Q: The target is the transcription regulator PadR N-terminal domain-containing protein.

Target sequence: MVAPDEPRSGISQLRRGVLQFCVLAQLRDREKYAYELVRELCDAHGLVTSEGTIYPLLSRLRKDEWVSSFLRESEVGPARRYYTLTSAGRQALEKFTSDWAQFRTAVDKLLDNEEDHR

Starting minibinder sequence: SPVERLVRKLVRKIREAARVGPDLAFDTFDDVASEEFVELVAGKSRRERHRIAREILRELAKLFPEYIRVFAEIMNAFLEMYYGD

Folding the sequences together gives this model.
């Protein structure tokens, strides 16, 4: 049983949709294995609460062909599966980044009610 | 039973993947769950989905105790993502 976020999040559906693009963003510059993604998204931003969250996201991204994966041998232990951004994934990330900037600005204005006094 | 059939498939594929490494075993668990578990629990209540999930995890724990914590985390994340559980 998974403990729910506190408070009951009105943004949980939004987080789910945004999180996959955050994974794409973390792959923008180089390939990474799943645990690297967990550390970055959990430790740096609090977007992922557990290691298990990443694998379903990566599976969906692979089905959409937005990421691909390969095995890399390790000198110390078993091989690791690395994920890398595809051309299609890069295009999806670019579109989302633009769409998000517009969406965020609009929502912020409504929630802030902080327009310039003119 | 359909649950036993899924467990047998998971065991077979995870053993094969684990020979390569733990990350592939975790990836394989998620791949099979995203297809087979979704169909297995279609239309079931939250209580029944979690009962089936626990049954699967219990059986896998017998053979892959070193992986079961992560398998459980994957299953929990999957239930949250697909059903809001």
């Amino acid at each position: 049983m998974v403990a729910p976020d506190e408070p009951r999040s009105g943004i949980s559906q939004l987080r789910r949709g945004v999180l996959q693009f955050c994974v794409l963003a973390q792959l923008r510059d180089r390939e990474k294995y799943a645990y690297e993604l967990v550390r970055e998204l959990c430790d740096a931003h609090g977007l992922v609460t557990s290691e298990g969250t990443i694998y379903p996201l990566l599976s969906r991204l692979r089905k959409d062909e937005w990421v691909s994966s390969f095995l890399r041998e390790s000198e110390v232990g078993p091989a690791r599966r690395y994920y890398t951004l595809t051309s299609a994934g890069r295009q999806a990330l670019e579109k989302f980044t633009s769409d998000w900037a517009q969406f965020r600005t609009a929502v912020d204005k409504l929630l802030d009610n902080e327009e310039d006094h003119r | 039973s359909p649950v036993e059939r899924l467990v047998r498939k998971l065991v077979r594929k995870i053993r094969e993947a684990a020979r390569v490494g733990p990350d592939l075993a975790f990836d394989t668990f998620d791949d099979v769950a995203s297809e087979e578990f979704v169909e297995l629990v279609a239309g079931k209540s939250r209580r029944e989905r979690h009962r089936i999930a626990r049954e699967i995890l219990r059986e896998l724990a017998k053979l892959f105790p070193e992986y079961i914590r992560v398998f459980a985390e994957i299953m929990n994340a999957f239930l949250e993502m697909y059903y809001g559980d």

All structures and binding effects discussed here are computed, not measured.

What happens in the first step, with L24E and D27Q in the binder's helix 2?

A: Predicted affinity is much higher. The starting design has no reliably modelled pose, so there are no old contacts to compare. Now E24 forms a salt bridge with target R81, while Q27 rests against target Y55 and R62 and hydrogen-bonds to S59 and Y83. Both plausibly suit this polar, arginine-bearing surface, though their contributions cannot be separated. This variant becomes the template, the best design so far, on which further mutations are made.

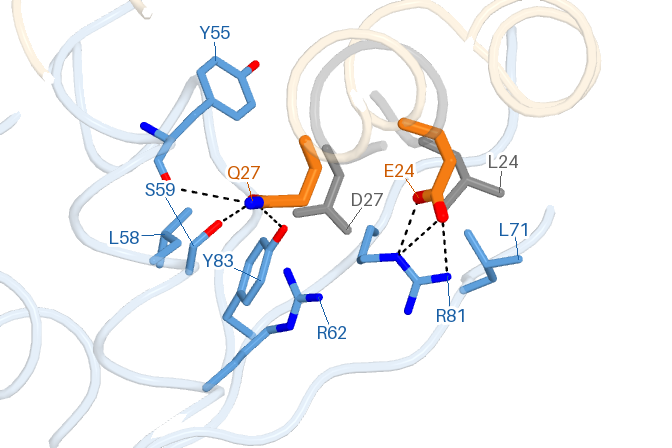
L24E and D27Q near target Y55, S59, R62, R81 and Y83, with old side chains in gray, new ones in orange and target residues in blue. Dashes in these pictures mark polar contacts in a single prediction; the text counts only contacts that most of the models share.

Q: What does R69K do in helix 4?

A: It is expected to reduce affinity. R69 makes a salt bridge with target E51, whereas K69 has no lasting contact. Since both are positive, arginine's longer reach or broader charged group may be what matters. The template keeps R69.

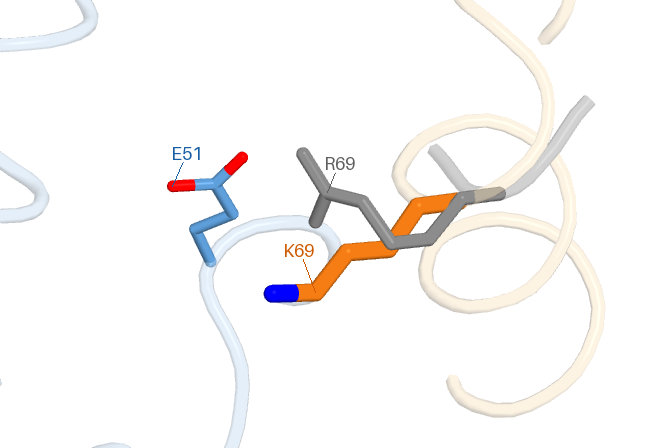
R69K beside target E51.

Q: And R69P together with M81Y, in the same helix?

A: Predicted affinity falls steeply, and neither is kept. In the template, R69 pairs with target E51 and M81 lies against target R16, P56 and R60; the variant cannot be placed reliably. Proline may distort the helix, or tyrosine may fit poorly where flexible methionine sits.

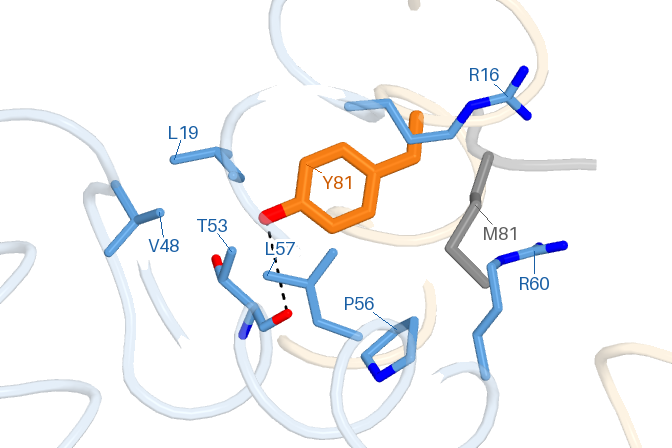
M81Y among target R16, P56, L57 and R60.

Q: How about D30V in helix 2?

A: This is expected to enhance affinity greatly. D30 sits against target Y55 and P56 and hydrogen-bonds to S59. Valine gives up that bond but packs against the same residues, and the binder's G84 backbone gains a hydrogen bond to target R8. A nonpolar group probably suits the tyrosine and proline rings better than a carboxylate, which is costly to remove from water. V30 joins the template.

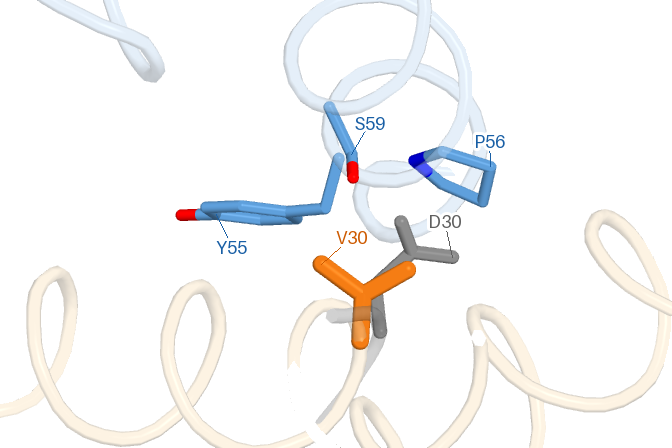
D30V with target Y55, P56 and S59.

Q: What comes of F78I in helix 4?

A: Predicted affinity is lower. F78 only grazes target P56, while isoleucine packs against it, so the contacts do not explain the loss. F78 stays.

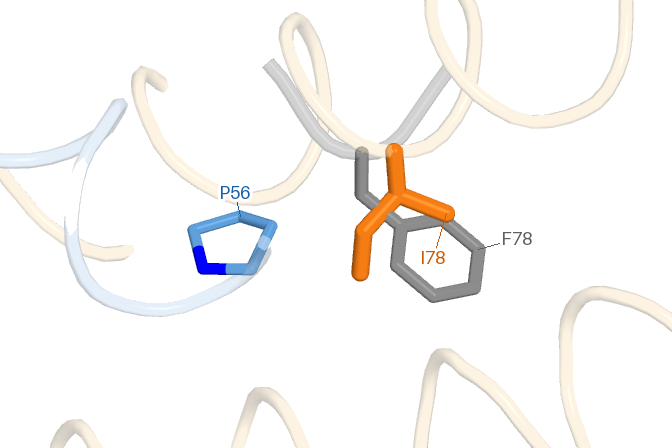
F78I next to target P56.

Q: What about R46K, over in helix 3?

A: Predicted affinity is essentially unchanged. R46 just brushes target P4, and lysine finds no stable partner, suggesting that this position adds little to the interface. The template stays as it is.

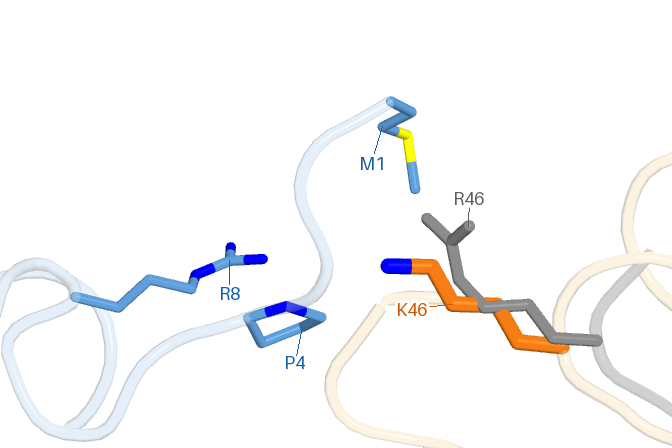
R46K with target M1, P4 and R8.

Q: Suppose R46W is combined with V70S in helix 4?

A: Expected affinity is again about the same, and neither is adopted. The faint contacts of R46 with target P4, and of V70 with target E51, G52 and Y55, disappear. So do the binder's R69 salt bridge to target E51 and its E73 hydrogen bonds to the target backbone at E51 and G52. The contacts do not show why this is tolerated, and it cautions against blaming the R69K result on the salt bridge alone.

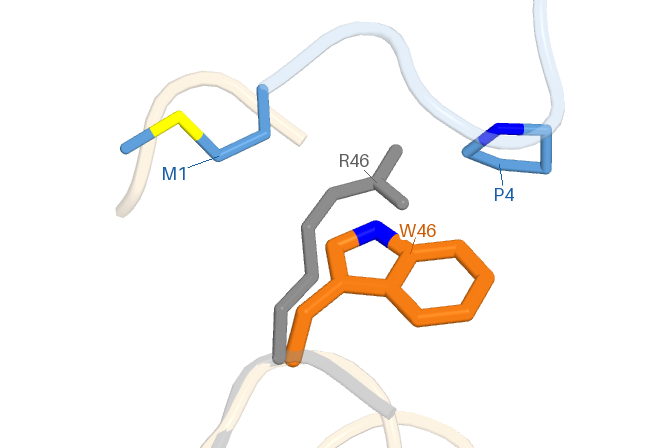
R46W with target M1 and P4.

Q: Back in helix 2, how does Q27F fare?

A: It is expected to reduce affinity sharply. In this template, Q27 hydrogen-bonds to target Y83. Phenylalanine lies against target Y55, L58 and Y83 but cannot make that bond, and binder A77 loses its contact with target P56. The site seems to prefer a slimmer, polar side chain, and Q27 remains.

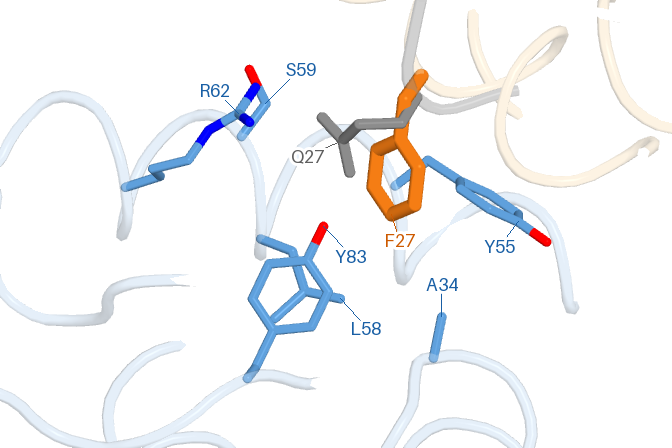
Q27F among target Y55, L58, S59 and Y83.

Q: What is the effect of E73Y in helix 4?

A: The variant has lower predicted affinity and is set aside. E73 rests on target S50 and hydrogen-bonds to the backbone of E51 and G52; tyrosine only skims these residues. Binder Q27 gains a bond to the target's Y55 backbone, but V20, R69 and A77 lose their respective contacts with target L71, E51 and P56. A carboxylate may suit the exposed backbone amides at the start of this target helix better than a bulky ring does.

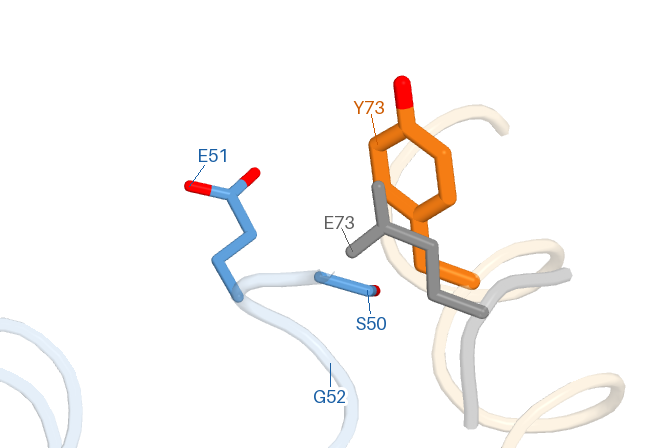
E73Y beside target S50, E51 and G52.

Q: And D23R in helix 2, paired with E73R?

A: Predicted affinity is far lower. In the template, D23 hydrogen-bonds to target Y55 and E73 to the target backbone; with both charges reversed, no dependable pose emerges. Repulsion from the target's arginines could contribute, but neither mutation is isolated. Both are dropped.

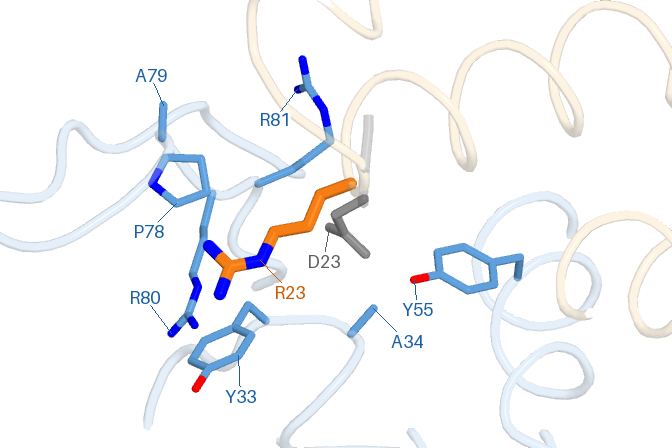
D23R, with the variant laid onto the earlier design's pose, near target Y33, Y55, R80 and R81.

Q: What about S34N in helix 2 with M81W in helix 4?

A: Together they are expected to reduce affinity. Binder position 34 switches its hydrogen bond from target K63 to S59. W81 keeps methionine's contacts with target P56 and L57, loses R60, and adds T53 and R16, bonding to the latter through its own backbone. Binder V20 gains a backbone hydrogen bond with target A79, but A77 leaves target P56, and E80 loses its packing and salt bridge with target R16. The large indole may displace its neighbors, though S34N could also matter. The template is unchanged.

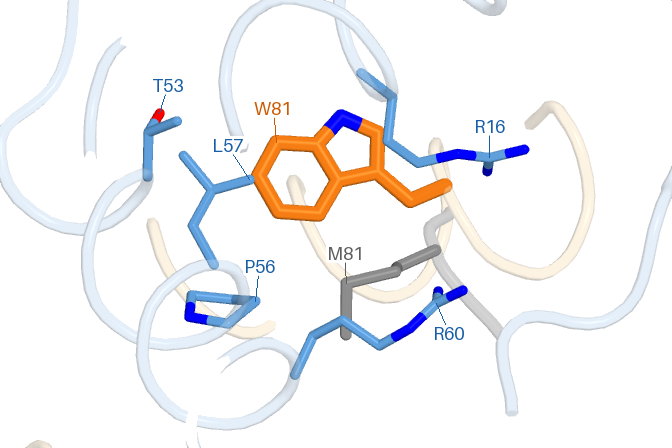
M81W among target R16, T53, P56, L57 and R60.

Q: How does D23W do alongside N76Y in helix 4?

A: There is a large drop in predicted affinity, so neither carries forward. D23 bonds to target Y55 and N76 lightly touches target M1, but the variant has no trustworthy pose from which to read new contacts. Added bulk at either site, or the lost charge, could be responsible.

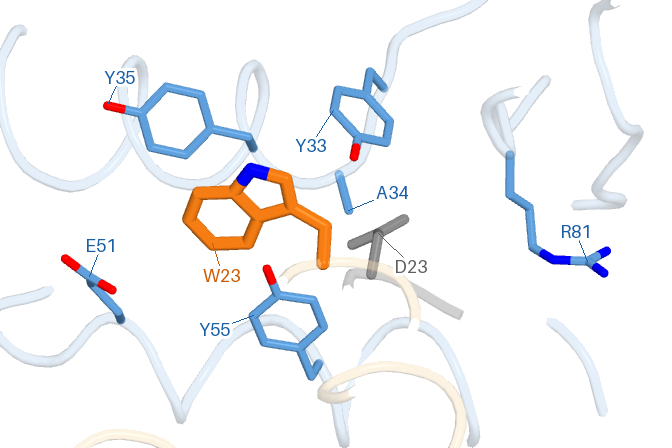
D23W near target Y33, A34, Y35 and Y55.

Q: And D23I with D85K, at the binder's C-terminus?

A: This pair is expected to reduce affinity greatly. Isoleucine trades the hydrogen bond to target Y55 for packing against A34, Y35 and Y55, while neither residue at binder position 85 holds a contact. Binder V20 shifts from target L71 to P78 and V70 settles against target E51, but E24 loses its salt bridge to target R81 and V30 its contact with target S59. Nonpolar packing seems a poor substitute for the polar network here, although D85K may share the blame. Both aspartates stay.

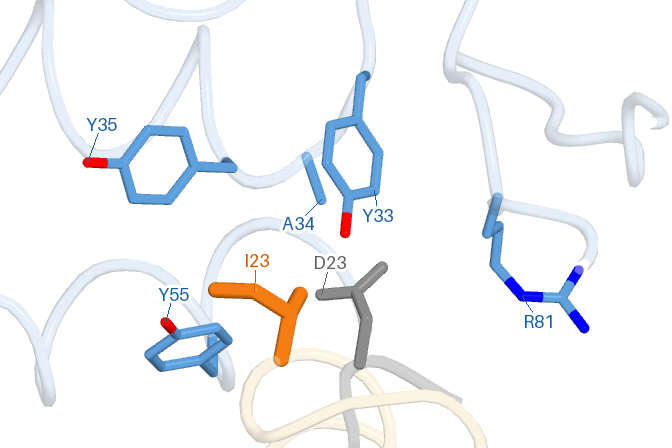
D23I with target A34, Y35, Y55 and R81.

Q: What does F26I do in helix 2?

A: Predicted affinity goes down. Both side chains lean on target Y55, but their neighbors rearrange. Binder D23 bonds to the target's R81 backbone instead of Y55, E24 and Q27 gain packing against target L71 and R81 respectively, and V30 comes away from target P56 and S59. The aromatic ring may help seat helix 2, and the template keeps it.

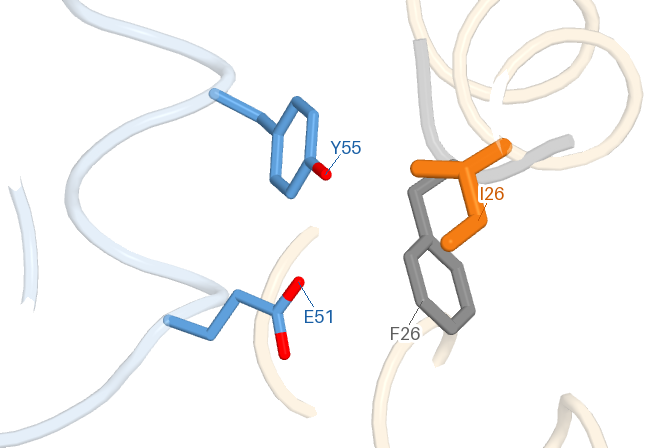
F26I beside target E51 and Y55.

Q: What about E24Y, in the same helix?

A: It is expected to reduce affinity. The salt bridge with target R81 gives way to packing against target L71. Binder E73 gains a contact with target G52, while D31 loses its hydrogen bond to target S59. Charge pairing appears more useful here than a ring's extra surface, so E24 remains.

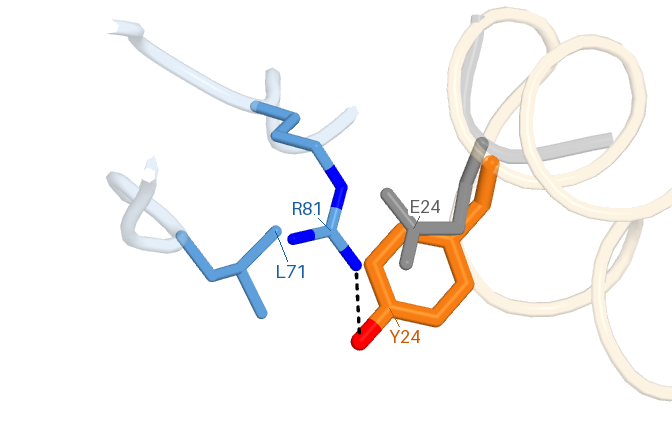
E24Y with target L71 and R81.

Q: How do E73S and A77F fare together in helix 4?

A: Predicted affinity is much lower. Serine hydrogen-bonds to target S50 and the G52 backbone but lacks glutamate's bond to the E51 backbone. F77 reaches target T53 as well as P56, which alanine already touches. Binder V70 gains contact with target Y55, but V30 leaves target S59, D31 loses its salt bridge to target R62, and E80 stops packing against target R16. The larger ring might wedge the surfaces apart, though its effect is not isolated. Neither is kept.

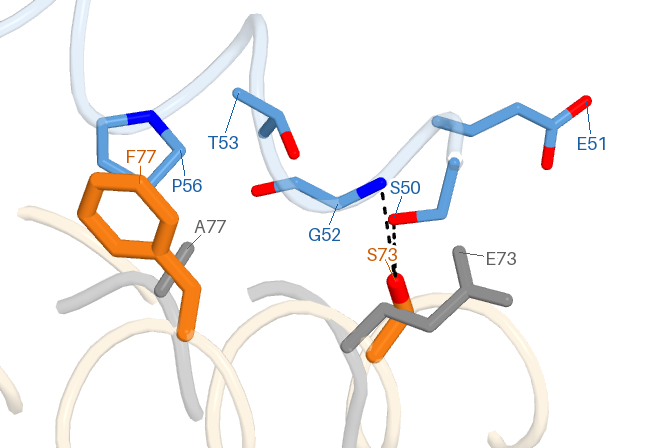
E73S and A77F near target S50, E51, G52, T53 and P56.

Q: And D23E with V30A in helix 2?

A: The pair is expected to enhance affinity. E23 forms a salt bridge with target R80 in place of aspartate's hydrogen bond to Y55. A30 still sits against target Y55 and P56, without valine's contact to S59. Binder Q27 gains a bond to the target's Y55 backbone, while V20 and A77 lose contact with target L71 and P56 respectively. Glutamate's extra reach may allow the charge pairing while alanine keeps position 30 nonpolar, but the credit cannot be divided. Both enter the template.

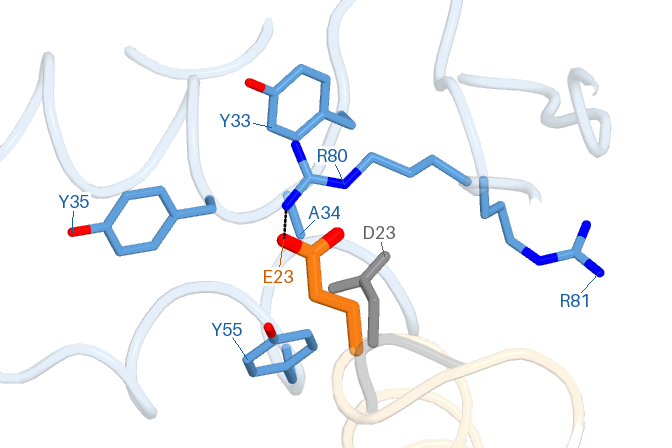
D23E near target Y55, R80 and R81.

Q: What happens with D31H in helix 2 and G84M in the terminal loop?

A: Expected affinity drops sharply. D31 hydrogen-bonds to target S59 through both side chain and backbone and forms a salt bridge with R62; histidine merely brushes S59 and K63. M84 lies against target R16, replacing glycine's backbone bond to R8. Binder Q27 also loses its bond to the target's Y55 backbone, and A30 its contact with target P56. Losing the aspartate's network is a plausible cause, though G84M may contribute. The template keeps D31 and G84.

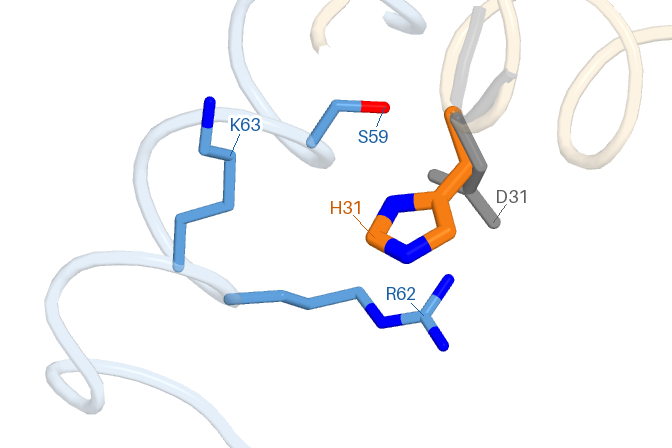
D31H with target S59, R62 and K63.

Q: What about F78M in helix 4?

A: Predicted affinity hardly moves. In this template F78 packs against target P56, and methionine touches it only lightly. Taken with F78I, this suggests that closeness to P56 is not what decides the outcome at this position. F78 stays.

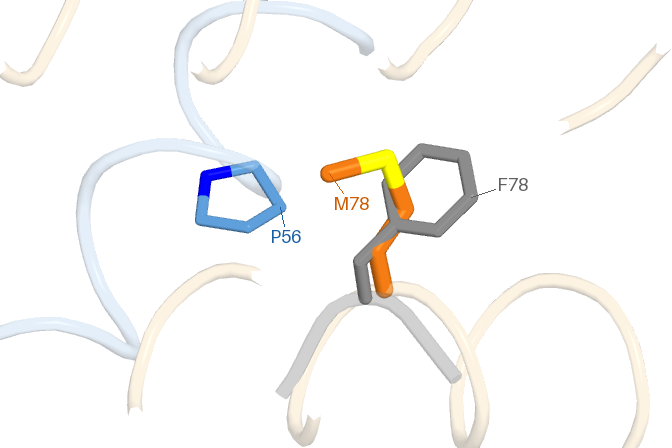
F78M next to target P56.

Q: Which design comes out best overall?

A: The one carrying D23E, L24E, D27Q and D30A relative to the start. Its predicted affinity is far higher than the starting design's, and its interface is modelled with confidence.

Final sequence: SPVERLVRKLVRKIREAARVGPEEAFQTFADVASEEFVELVAGKSRRERHRIAREILRELAKLFPEYIRVFAEIMNAFLEMYYGD

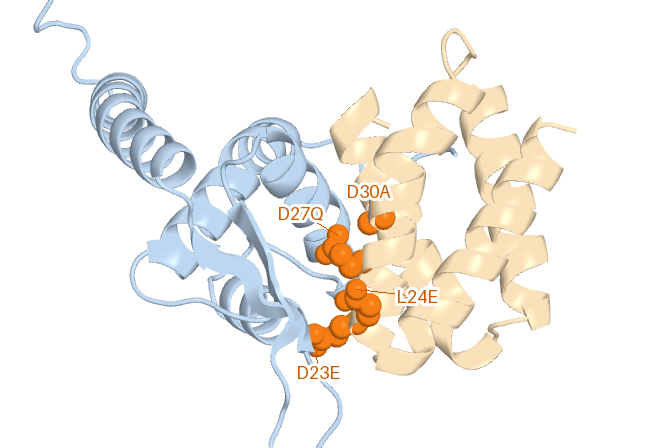
The whole final complex, with the target in pale blue, the binder in pale orange and side chains that differ from the start as orange spheres.

Q: So what does this target want from a binder?

A: The predictions favor a nonpolar center ringed by polar, mostly acidic side chains, carried on helices 2 and 4. Binder F26, A30, I74, F78 and M81 cover the target's surface around Y55 and P56. The favored designs have phenylalanine at 26, a small nonpolar residue at 30 and methionine at 81, while 78 accepts phenylalanine or methionine.

Around that center, binder E23, E24, D31 and E80 pair with target R80, R81, R62 and R16 respectively. Glutamine at 27 supplies hydrogen bonds to target Y55, S59 and Y83. Arginine at 69 meets target E51, and glutamate at 73 bonds to the nearby target backbone despite sitting close to E51's like charge.

The predictions disfavor aromatic rings at binder positions 24, 27 and 73, isoleucine at 26 or 78, aspartate at 30 and lysine at 69. Removing the acid at 23 or 31, or enlarging 77 or 81, also looks unfavorable, though that evidence comes only from paired mutations. In general, they favor keeping well-matched polar partners over trading them for more packing.